Interviewer: The target is a peptidase C39 domain-containing protein from the Patescibacteria group.

Target sequence: MKIKTAKQKNCADCGPTSLKMLSDYFNLGYSYKELAKMSNYTREEGMTTDKMIRTIEKMGLRVQAKHGNSWDNLNNKNTPENVIILLWMYNGYIEHYSVLEKVTEKRIYYADPYLGKIDWAKKHFFLKMWHNYKDFKYPTKSSDMQLRWMAVVSKK

Starting minibinder: GRDLKNLSPAERAQHAAIAKAIRELAKIDDPNVDVAAARQRILDKYRPRLTPRSIRIYELMVEVMER

Designer: The structures are computed rather than measured, so every effect on binding is a prediction.

Interviewer: Is binding preserved, improved or reduced following I22L in the binder?

Designer: Reduced, in the prediction. I22, in the binder's first helix, rests against the target's M129, and leucine keeps no steady contact with the target. Both side chains are hydrophobic, but they branch at different points, so leucine may fit this spot less well. The starting design remains our reference.

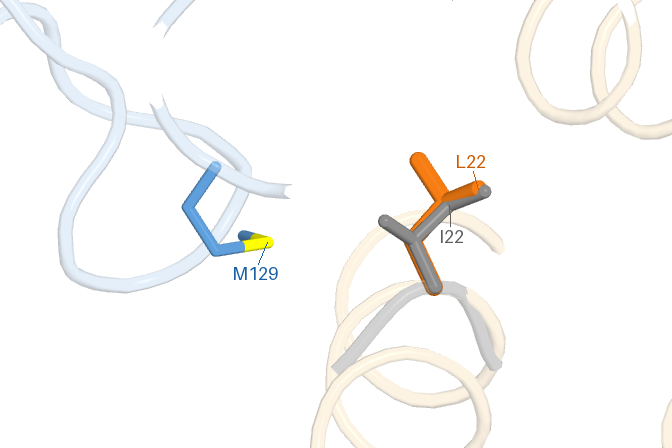
I22L beside M129, with the old side chain in gray, the new one in orange and the target in blue. In every panel, a dashed line is a polar contact in that particular model; only those that persist from model to model count as bonds in the text.

Interviewer: Should I prioritize H15F when choosing which binders to make?

Designer: No particular reason to; predicted binding is about the same. H15, also in the first helix, lies against the target's Y93 and Y138. Phenylalanine keeps both and reaches Y133, while binder K5 gains contact with the target's F136. Either ring seems to suit these tyrosines, and we keep histidine.

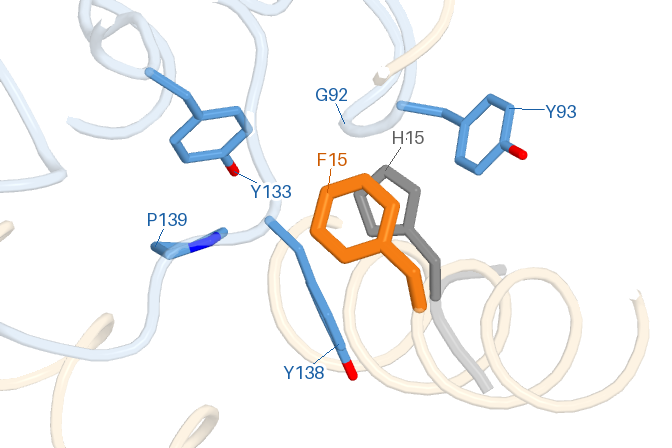
H15F with target residues G92, Y93, Y133, Y138 and P139.

Interviewer: How would you characterise the impact of V64A on the bound state?

Designer: The modelled bound state is stabilised. In the binder's third helix, V64 touches the target's S142, M145 and L147; alanine keeps M145 and meets H131 instead of the others. Nearby, binder L60 and M61 give up some packing, but at the N-terminus, R2 and D3 gain hydrogen bonds to the backbone of the target's F136 and R43, respectively. The smaller side chain may let the whole binder settle differently. This mutant becomes the reference.

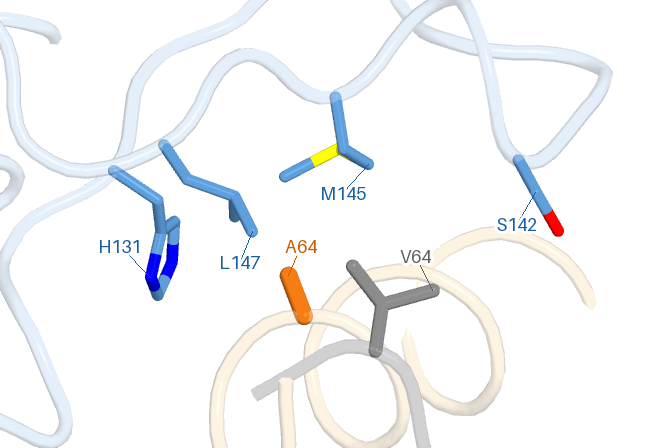
V64A with target residues H131, S142, M145 and L147.

Interviewer: Any binding benefit from D3A?

Designer: None; it's a predicted liability. D3, in the N-terminal loop, lies against the target's R43, and their backbones share a hydrogen bond. Alanine loses both interactions and only grazes Y93, I94 and F136, as the neighbouring binder residues rearrange. Alanine could make the same backbone bond, so I infer that aspartate helps position the loop, perhaps through attraction to the arginine. D3 stays.

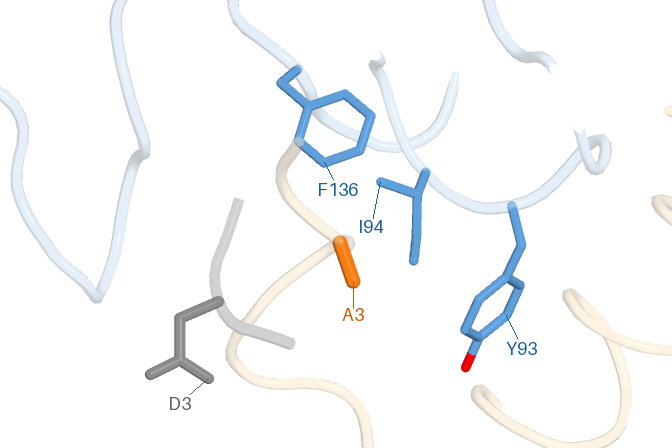
D3A with target residues Y93, I94 and F136, the old binder overlaid on the new pose.

Interviewer: Can I order L60Q without worrying about losing binding?

Designer: No, binding is predicted to drop. L60, in the third helix, sits along the target's loop at P139, T140 and K141. Glutamine keeps those contacts and hydrogen-bonds to the backbone of S142, but binder E63 loses its own bond to S142, and binder R2 no longer leans on the target's F136. The new bond probably fails to repay the cost of putting a polar amide where leucine packs. We keep leucine.

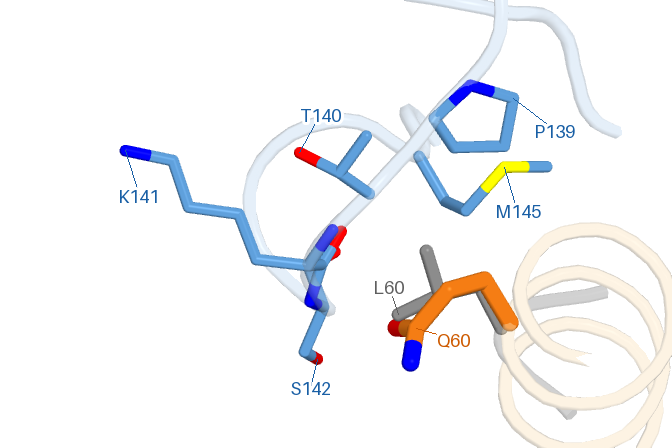
L60Q with target residues P139, T140, K141, S142 and M145.

Interviewer: Does I57T preserve, improve or reduce binding?

Designer: Predicted binding is preserved. Isoleucine and threonine both touch the target's P139 from the third helix, so a smaller, more polar branched side chain appears sufficient. Binder K5 also comes near the target's R43, bringing like charges together without an evident penalty. The reference is unchanged.

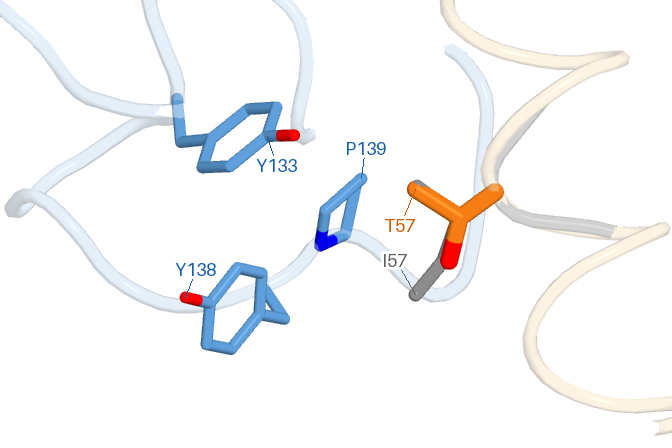
I57T with target residues Y133, Y138 and P139.

Interviewer: Should I move I28V up my list?

Designer: There's no particular reason to, as computed binding hardly changes. Position 28 is in the loop after the first helix, and both side chains only brush the target's H124. Trimming a carbon presumably removes little from the interface. I28 stays.

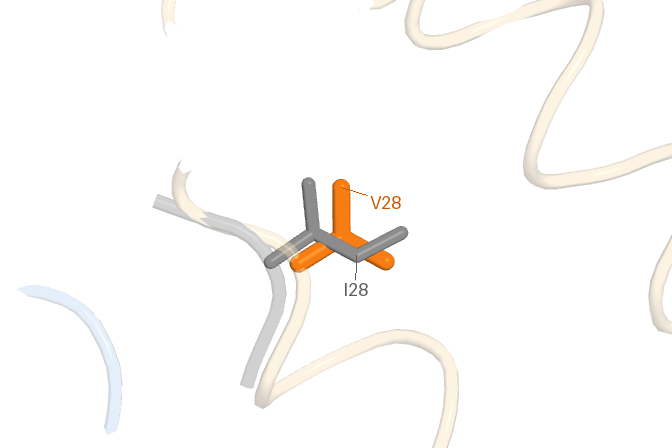
I28V, with no target residue close enough to be drawn.

Interviewer: What does R53K do to the bound state?

Designer: It leaves it essentially unaltered in the model. This third-helix arginine makes only glancing contact with the target's Y138, as does lysine. The positive charge survives, and there seems to be little packing to lose. It isn't carried forward.

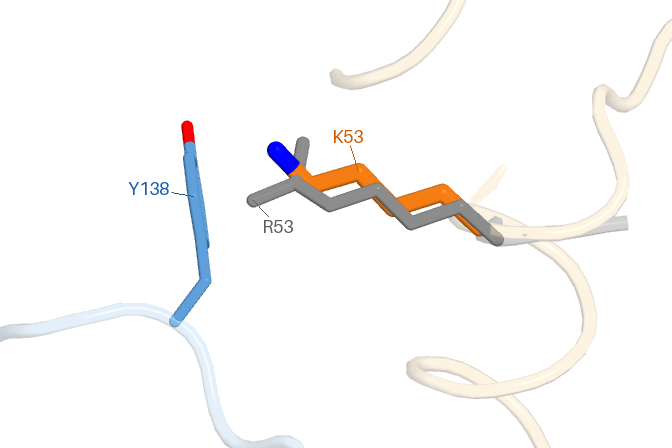
R53K beside the target's Y138.

Interviewer: Is there any benefit from R56K?

Designer: No benefit and no harm are predicted. One helical turn along, R56 skims the target's T140 and K141, and lysine skims just T140. Binder R23 picks up contact with the target's F125, with no clear effect. Either basic residue seems acceptable at this edge, and we keep arginine.

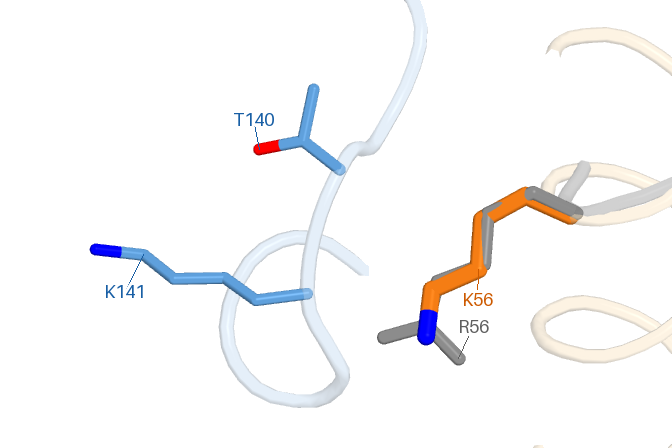
R56K with target residues T140 and K141.

Interviewer: Can I order K27L without risking binding?

Designer: Yes, binding is expected to hold steady. K27, at the end of the first helix, lies against the target's F125, and so does leucine. Lysine has a hydrocarbon stem, which may already give that aromatic ring what leucine offers. The reference keeps K27.

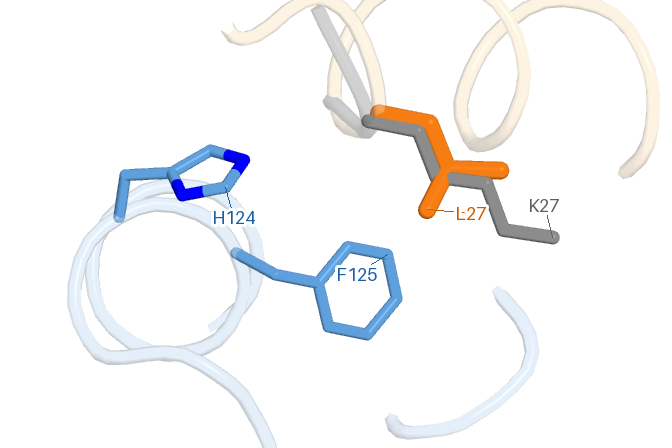
K27L with target residues H124 and F125.

Interviewer: Is binding preserved, improved or reduced with M61R?

Designer: Improved, according to the prediction. In the reference, this third-helix methionine contacts the target's Y133 alone. Arginine lies against M89, H131 and Y133 in the target's strands, and hydrogen-bonds to H131, Y133 and the backbone of G92. Its long stem can pack while its tip donates bonds that methionine cannot, which probably explains the gain.

The first helix adjusts too. Binder H15 and R23 gain bonds to the backbone of the target's Y93 and N91, respectively, while A19 and A26 lose some packing. M61R joins V64A in the new reference.

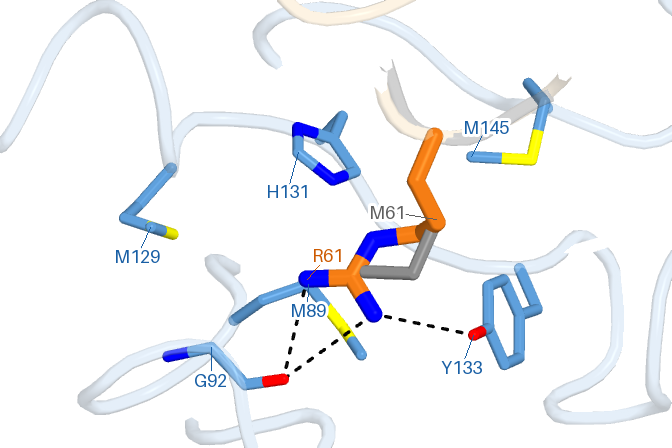
M61R with target residues M89, G92, M129, H131, Y133 and M145.

Interviewer: Does R67I deserve priority?

Designer: Not especially; predicted binding stays level. The binder's C-terminal residue touches the target's L147 and uses its backbone to hydrogen-bond with R148. Isoleucine does both, suggesting that arginine's charge is dispensable here. Binder A64 loses contact with the target's M145 at no apparent cost. R67 stays.

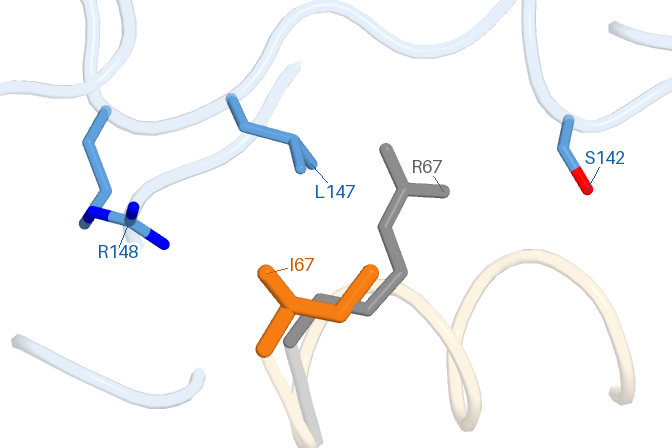
R67I with target residues S142, L147 and R148.

Interviewer: How does I22S affect the bound state?

Designer: The computed bound state is about as stable as before. Serine almost loses isoleucine's contact with the target's M129, but binder A26 and M65 now touch that methionine, and M65 also reaches the target's H131. Those neighbours may compensate. Leucine fared worse here, though in an earlier reference, so losing the M129 contact isn't always costly. We keep isoleucine.

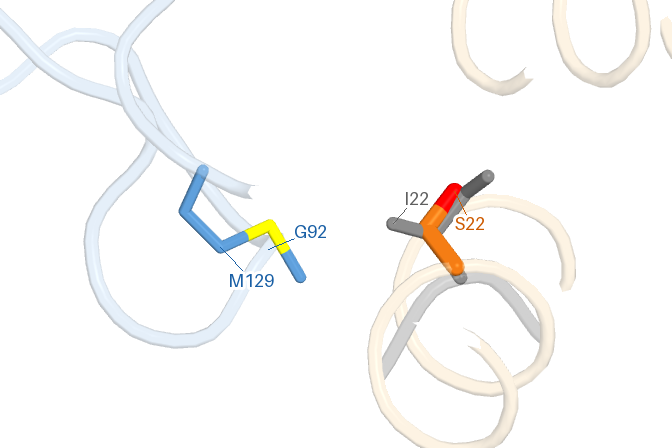
I22S with target residues G92 and M129.

Interviewer: Any gain in binding from M65L?

Designer: Neither gain nor harm is predicted. Near the end of the third helix, M65 rests on the target's K128, and leucine adds H131. Meanwhile, binder R61 trades the target's M89 for M145, A64 loses H131, and E63 loses its bond to S142. The changes appear to cancel, so M65 stays.

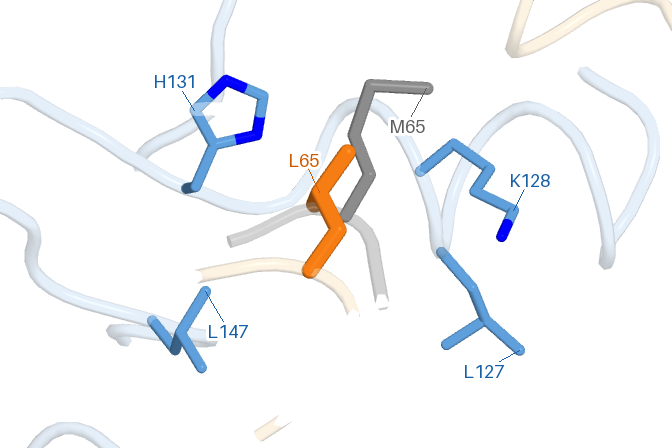
M65L with target residues L127, K128, H131 and L147.

Interviewer: Could I order I57Y without losing binding?

Designer: Yes, modelled binding holds. In the current reference, I57 touches the target's Y138 and P139. Tyrosine touches the same residues, while binder R53 loses contact with Y138. Together with the threonine result, this suggests a position that tolerates different sizes without rewarding extra bulk. The reference is unchanged.

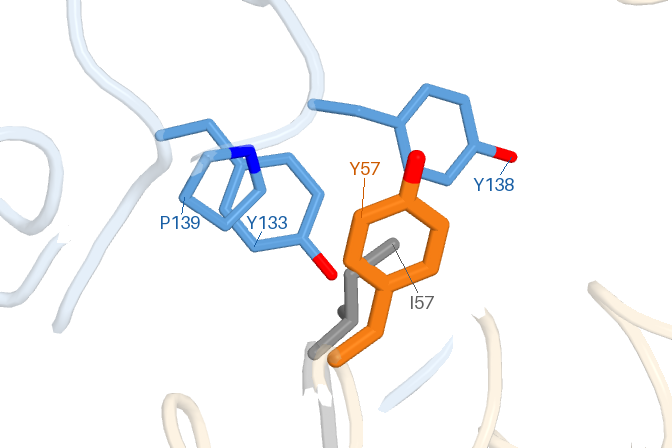
I57Y with target residues Y133, Y138 and P139.

Interviewer: Does A64L leave binding preserved, improved or reduced?

Designer: Preserved, in the prediction. Leucine keeps alanine's contacts with the target's H131 and M145 and extends to L147. Binder L60 gains contact with the target's S142 and binder N6 bonds to its E44, but R61 no longer packs against H131. So the earlier gain over valine cannot be read as a simple rule that smaller is better. Leucine branches farther from the backbone and suits helices better than valine, which may matter, although R61 is now present too. Alanine stays.

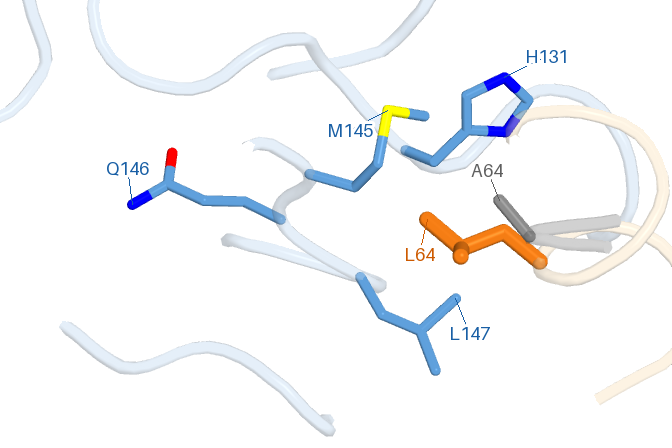
A64L with target residues H131, M145, Q146 and L147.

Interviewer: Which design comes out best overall?

Designer: The one carrying V64A and M61R. It is predicted to bind far better than the starting design, and its modelled interface is confident.

Final sequence: GRDLKNLSPAERAQHAAIAKAIRELAKIDDPNVDVAAARQRILDKYRPRLTPRSIRIYELRVEAMER

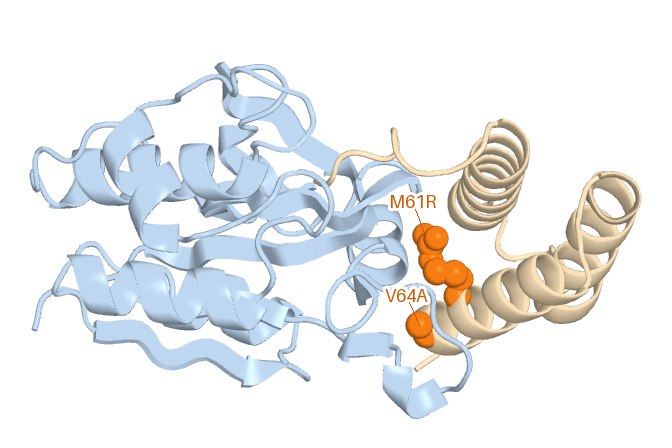
The final complex, with the target in pale blue, the binder in pale orange and the side chains that differ from the start as orange spheres.

Interviewer: What does this target want from a binder?

Designer: The predictions favor a third helix that combines packing with well-placed hydrogen bonds. That means arginine at binder position 61, reaching the target's G92, H131 and Y133, and leucine at 60 against the target's P139 to K141. At 64, alanine does better than valine, and leucine matches alanine alongside R61. At the N-terminus, they favor aspartate at 3, beside the target's R43.

The first helix supplies the other side of the interface. A histidine or phenylalanine ring at binder position 15 suits the target's Y93 and Y138, and a side chain with some hydrocarbon length at 27 suits its F125. The final model also has salt bridges from binder R2 to target E95 and from binder D29 to target K122, though no mutation tests them.

Binder positions 28, 53, 56, 57, 65 and 67 accept the replacements tried, with no predicted gain. The choices to avoid, at least in the backgrounds examined, are leucine at 22, alanine at 3, glutamine at 60, and a return to methionine at 61 or valine at 64.